Scientist: How does a small binder grip a site that mixes acidic and basic side chains with nonpolar patches of proline and phenylalanine? Our target is a stress-response A/B barrel domain-containing protein from Mycosphaerellaceae.

The target sequence is: MTTVRVTAFKVTNDADIDTMLDAYKLLAKENQKHGQRYILDVKAFREIGAQYNQGYNCVAVTQFQSAEDMKFYDEECPAHKKLKETGKGKVGPPLILFGES

The starting minibinder, 75 residues long, is: QTLKEQIAEKEQWIEDMAPQLLERHKENKEIVRKIKRMYRAWKRDVKKAKKSGKSEKTVLAVVQKHVDDFTYEPM

Colleague: Every structure here is computed, so each effect on binding is a prediction rather than a measurement. The binder's first helix and the following loop meet target Asp74 and Glu75. Its third helix and tail reach target Pro93, the helix carrying Lys84 and Glu85, and the strand residues Arg5 and Phe9.

Scientist: What does Ala8Pro do in the first helix?

Colleague: It is predicted to improve binding. Neither residue touches the target steadily, and binder Thr71 loses its packing against target Pro94, so the contacts don't explain the gain. This candidate becomes the parent, the design that further edits build on.

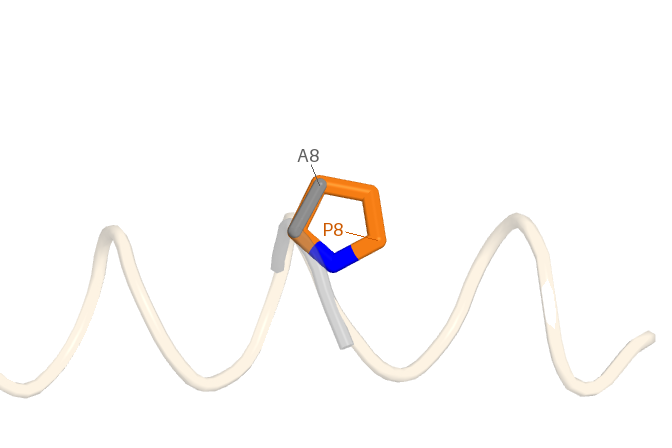
Ala8Pro, with no target residue near enough to draw; close-ups show old side chains in gray, new ones in orange and target residues in blue. The close-ups each come from a single predicted structure, whose polar contacts are dashed; the text goes by what most predictions agree on, which may be fewer bonds.

Scientist: And His25Lys/Glu27Gln/Tyr72Val?

Colleague: A large predicted loss. In the parent, His25 hydrogen-bonds to target Glu75, and Glu27 pairs with target Lys71. Binder Tyr72, in the third helix, lies against target Lys84, Glu85 and Lys88, hydrogen-bonding to the glutamate. The candidate has no reliable placement, and no single edit can be blamed. The parent stays.

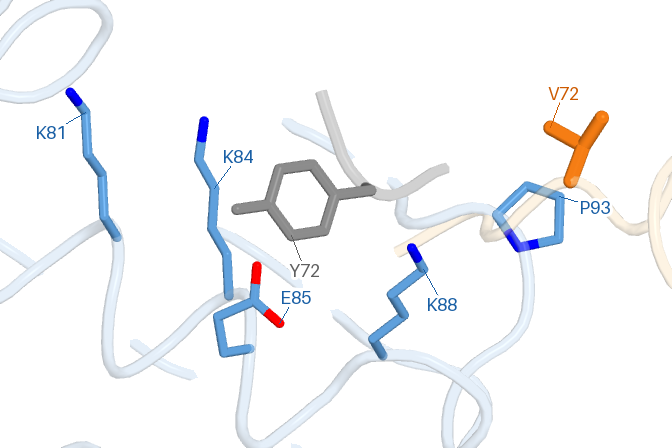
Tyr72Val overlaid on the parent's pose, with target Lys81, Lys84, Glu85, Lys88 and Pro93.

Scientist: How about Asp69Glu/Tyr72Arg/Met75Ile?

Colleague: The predicted effect is strongly negative, and the binding geometry becomes uncertain. Binder Asp69 has no steady contact to lose, but the terminal Met75 rests against target Phe9, Lys84 and Gly87. Branched isoleucine may fit there less well than flexible methionine, though losing the tyrosine could be enough.

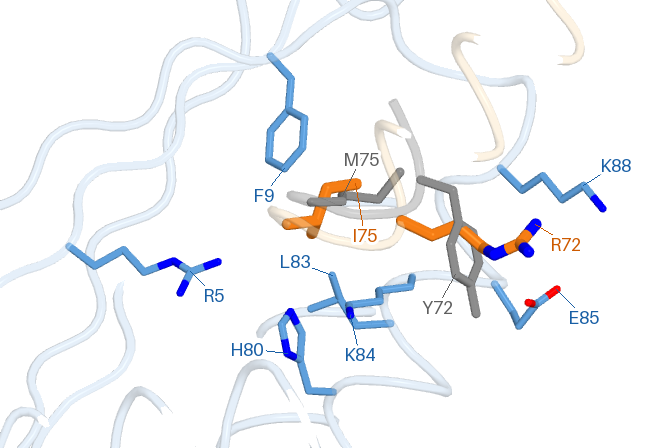
Met75Ile and Tyr72Arg, with target Arg5, Phe9, His80, Leu83, Lys84, Glu85 and Lys88.

Scientist: What happens with Thr71Gln/Tyr72Trp/Met75Ser?

Colleague: It is predicted to impair binding severely. Binder Thr71 normally touches target Pro93, but the new contacts can't be assigned with confidence. Tryptophan lacks tyrosine's hydroxyl, and serine offers little of methionine's nonpolar surface. Keeping an aromatic ring is not sufficient in this combination.

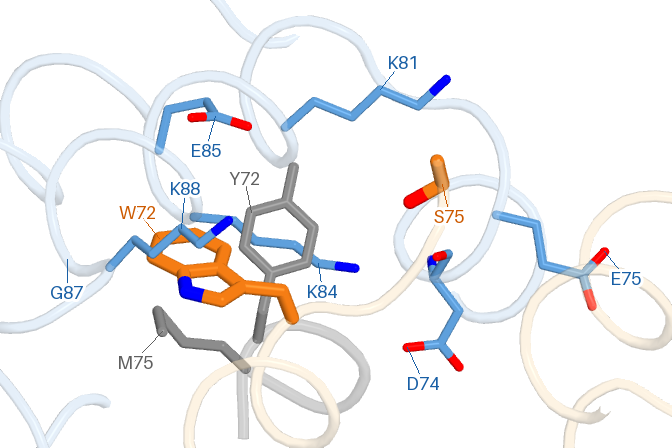
Met75Ser and Tyr72Trp overlaid on the parent's pose, with target residues including Lys84, Glu85, Gly87 and Lys88.

Scientist: And Asn28His/Thr71Met/Tyr72Lys?

Colleague: Again the predicted loss is large, with no dependable pose. The parent's loop residue Asn28 hydrogen-bonds to target Glu75. These edits alter that residue and the third helix's contact face together, so their effects can't be separated.

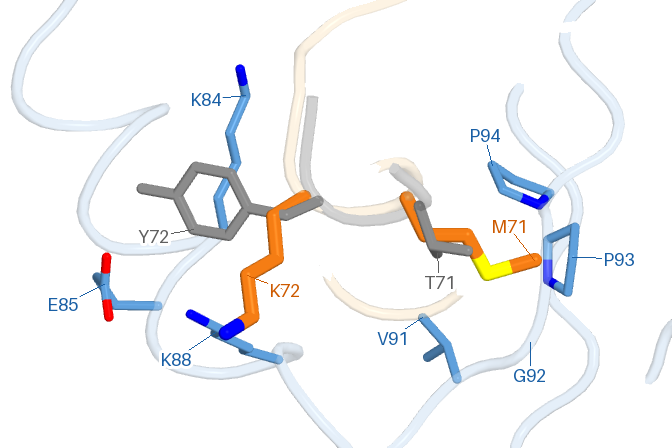
Thr71Met and Tyr72Lys overlaid on the parent's pose, with target Lys84, Glu85, Lys88 and Val91 through Pro94.

Scientist: What about Arg24Met alone?

Colleague: It is predicted to impair binding sharply. Arg24, in the binder's first helix, forms a salt bridge with target Asp74 and touches target Phe98. With neutral methionine, the binder has no convincing placement. I infer that the salt bridge is worth the cost of sitting near the target's positive Arg5.

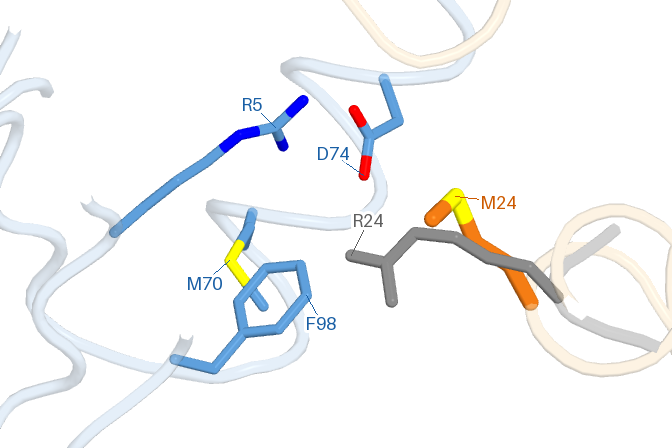
Arg24Met, with target Arg5, Met70, Asp74 and Phe98.

Scientist: How does Asp68Val fare in the third helix?

Colleague: The predicted effect is strongly negative. Binder Asp68 only grazes target Val91, yet replacing it leaves the pose uncertain. That contact explains little.

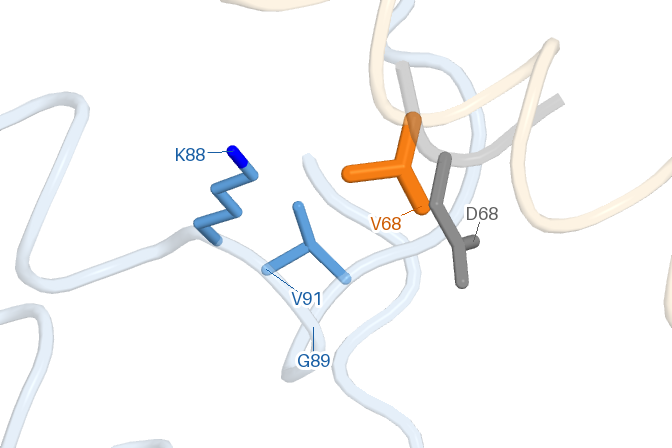
Asp68Val, with target Lys88, Gly89 and Val91.

Scientist: What comes of His25Phe/Trp42Phe/Glu56Asp?

Colleague: A predicted loss, so the parent stands. Binder Phe25 lies against target Asp74 and Glu75 but cannot make histidine's hydrogen bond. The other edits, in the second and third helices, have no steady target contact before or after. Binder Met75 gains a backbone hydrogen bond to target Arg5, and the cause of the loss remains unresolved.

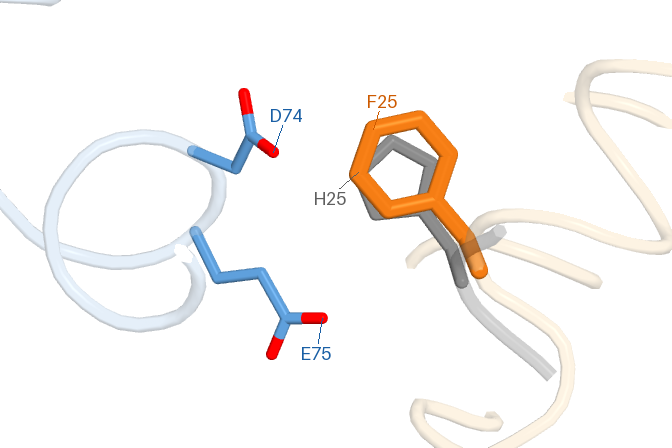
His25Phe, with target Asp74 and Glu75.

Scientist: And Tyr72Gln by itself?

Colleague: That brings a large predicted loss, without a trustworthy pose. Glutamine can still form hydrogen bonds, but it has no broad ring to lay against the carbon portions of target Lys84, Glu85 and Lys88. This isolated edit suggests that the tyrosine's shape and packing matter.

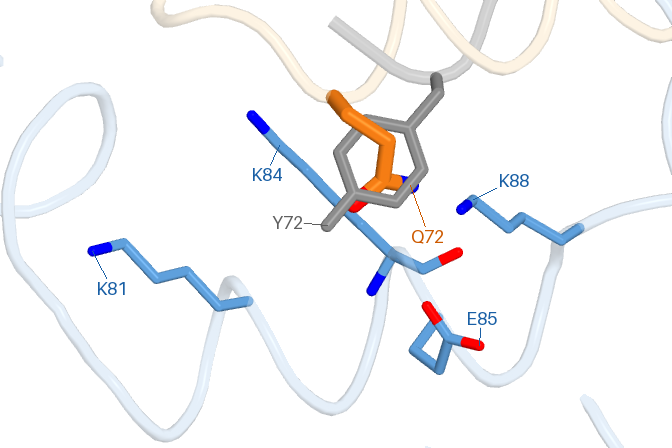
Tyr72Gln, with target Lys81, Lys84, Glu85 and Lys88.

Scientist: What does Val67Gln/Glu73Asn do?

Colleague: It is predicted to impair binding greatly. In the third helix, Gln67 keeps valine's contact with target Pro93, while Asn73 merely brushes target Lys88 and loses the backbone hydrogen bond to target Lys84. The binder shifts: its Tyr72 leaves target Glu85 for Val91, its Thr71 leaves target Pro93, and its Met75 reaches target Asp74. Either edit could drive this rearrangement.

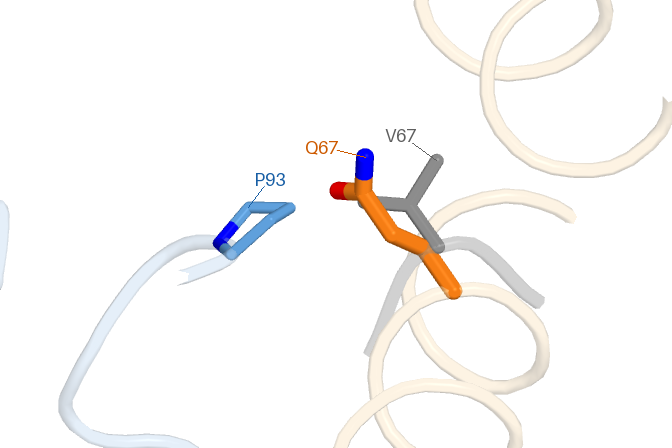
Val67Gln, with target Pro93.

Scientist: And Trp13Ile/Asn28Tyr?

Colleague: A large predicted loss, with the binder's position left in doubt. The parent's Trp13, in the first helix, rests on target Pro93. Bulky tyrosine may not fit where binder Asn28 hydrogen-bonds to target Glu75, but this candidate doesn't separate the two edits.

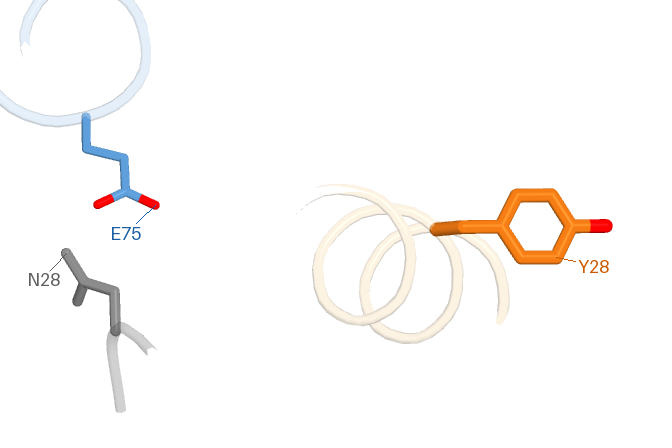
Asn28Tyr overlaid on the parent's pose, with target Glu75.

Scientist: How about Pro74Glu, near the binder's end?

Colleague: The predicted effect is positive, and this becomes the parent. The glutamate keeps proline's contact with target Ile96 and adds target Pro94. The backbone hydrogen bond to target Arg5 passes from binder position 74 to Met75. Some contacts disappear, including binder Glu73's bond to target Lys84. Removing proline's backbone constraint may let the tail settle more favorably.

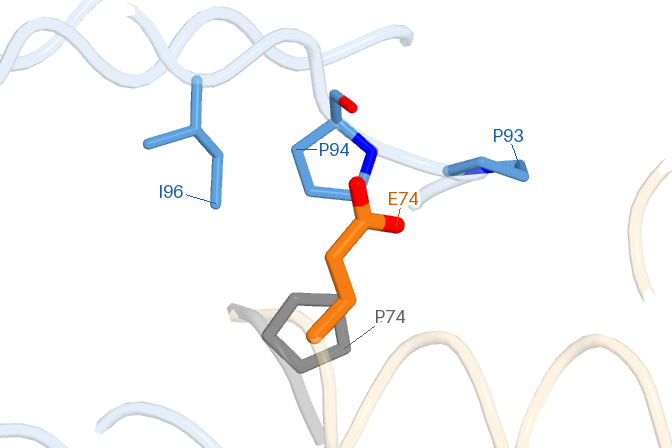
Pro74Glu, with target Pro93, Pro94 and Ile96.

Scientist: What happens with Asn28Lys/Ile31Met/Tyr72Glu?

Colleague: It is predicted to impair binding severely, and no reliable pose emerges. Binder Asn28 and Ile31, the latter in the second helix, both meet target Glu75 in the parent. Glutamate at binder position 72 removes the ring and might repel target Glu85, though any of the three edits could contribute.

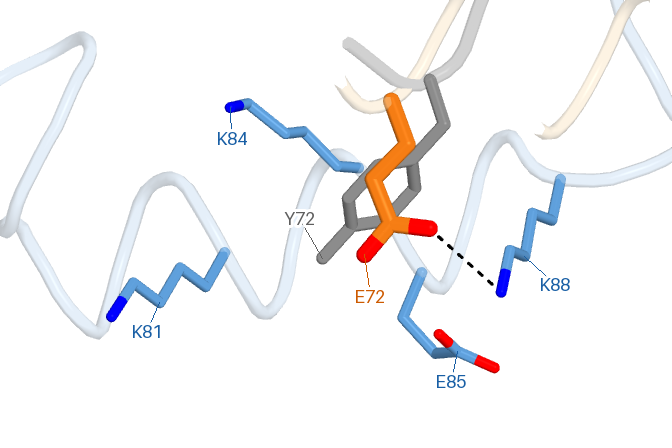
Tyr72Glu, with target Lys81, Lys84, Glu85 and Lys88.

Scientist: And Arg24Trp/Tyr72Asp?

Colleague: The predicted loss is large. Binder Trp24 lies against target Met70 and Lys71 and hydrogen-bonds to target Asp74, but arginine's salt bridge is gone, as is binder Glu27's to target Lys71. Binder Asp72 touches target Lys88 instead of Lys84 and Glu85. The new contacts apparently can't replace those of arginine and tyrosine.

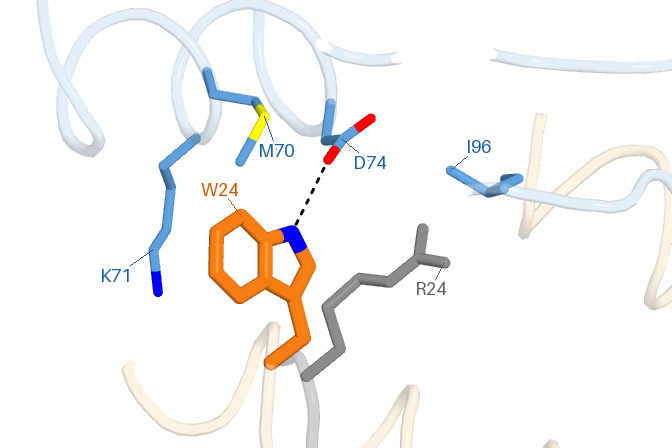
Arg24Trp, with target Met70, Lys71, Asp74 and Ile96.

Scientist: How does Thr71Ala fare?

Colleague: The predicted effect is negative, so the parent stays. Threonine sits against target Pro93, whereas the smaller alanine only skims target Gly92, Pro93 and Pro94. It probably fills the space beside this loop less well.

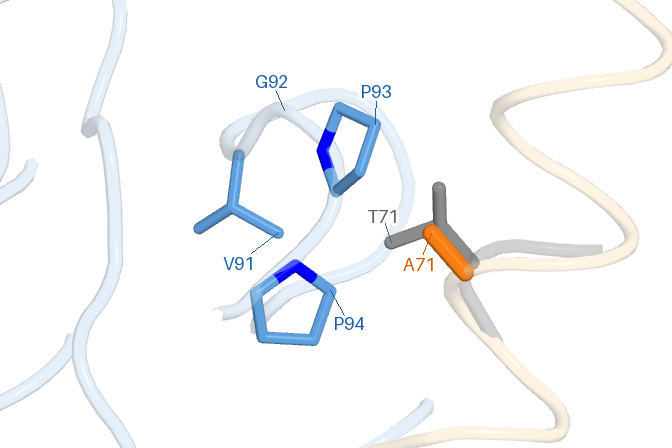
Thr71Ala, with target Val91, Gly92, Pro93 and Pro94.

Scientist: What about Met38Leu/Glu74Val?

Colleague: A predicted gain, and both edits carry forward. Position 38, in the binder's second helix, has no steady target contact with either side chain. Binder Val74 keeps target Pro94 but lets go of Ile96. A nonpolar side chain may suit that proline better, or leucine may help the binder's own packing; the contacts don't settle it.

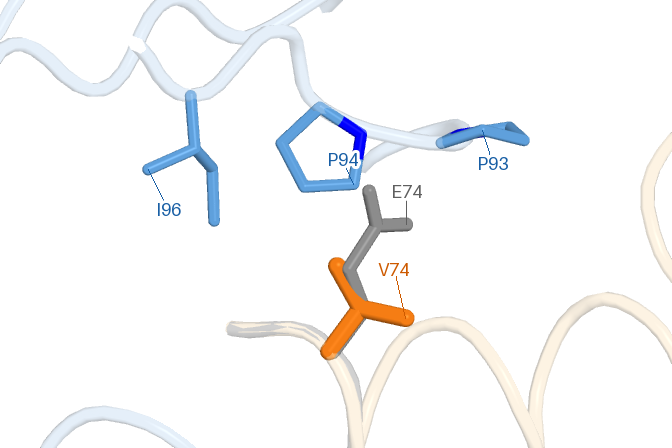
Glu74Val, with target Pro93, Pro94 and Ile96.

Scientist: And Trp13Asp/His25Phe/His66Tyr?

Colleague: This candidate is predicted to improve binding and becomes the parent. Binder Asp13 still touches target Pro93, and binder Met17 now joins it. Phe25 keeps histidine's packing against target Asp74 and Glu75 without the hydrogen bond, and binder Glu27 loses its salt bridge. Position 66, in the third helix, makes no lasting contact either way. His25Phe also appears in a losing candidate, so its own contribution is unclear.

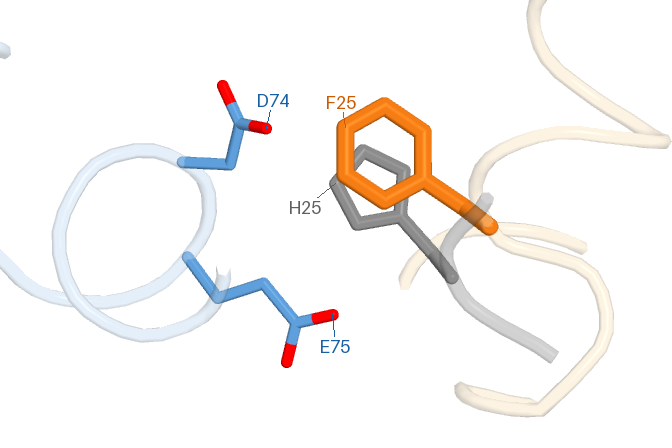
His25Phe, with target Asp74 and Glu75.

Scientist: What does Asp13Trp do?

Colleague: Restoring tryptophan is predicted to impair binding. It touches target Pro93, but binder Met17 no longer does. Binder Glu27 regains its salt bridge to target Lys71, and binder Tyr72 adds a backbone hydrogen bond to target Lys84, yet these don't compensate. The reversal isolates a benefit of Asp13 in this parent, perhaps because the smaller residue leaves room for Met17.

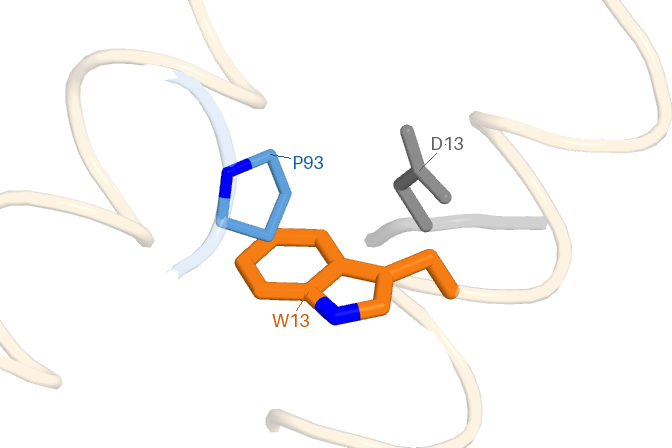
Asp13Trp, with target Pro93.

Scientist: Which design comes out best overall?

Colleague: The current parent, with a large predicted gain over the start and a confidently modeled interface. Its net edits are Ala8Pro/Trp13Asp/His25Phe/Met38Leu/His66Tyr/Pro74Val.

Its sequence is: QTLKEQIPEKEQDIEDMAPQLLERFKENKEIVRKIKRLYRAWKRDVKKAKKSGKSEKTVLAVVQKYVDDFTYEVM

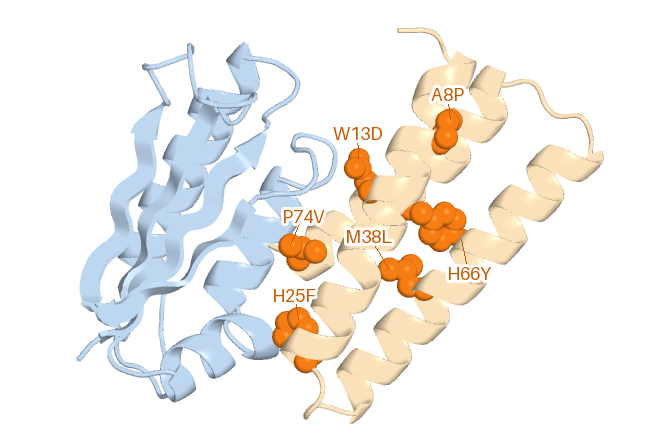
The whole final complex, with the target in pale blue, the binder in pale orange and side chains that differ from the start as orange spheres.

Scientist: So what does this target want from a binder?

Colleague: The predictions favor two anchors: a positive Arg24 paired with target Asp74, and Tyr72, whose ring lies along target Lys84, Glu85 and Lys88 and which hydrogen-bonds to Glu85. Around target Pro93 and Pro94 they favor the binder's nonpolar Met17, Val67 and Val74, with aspartate rather than tryptophan at position 13. The best design also sets Phe25, Asn28 and Ile31 against target Glu75, and its Met75 reaches target Phe9 while making backbone hydrogen bonds to target Arg5 and His80. Among these supporting side chains, only Asp13 is tested alone.

The predictions argue against neutralizing Arg24, replacing Tyr72, trimming Thr71 to alanine or putting valine at binder position 68. They also caution against judging by contacts alone, since edits at positions 8 and 68 change predicted binding while hardly meeting the target, if at all.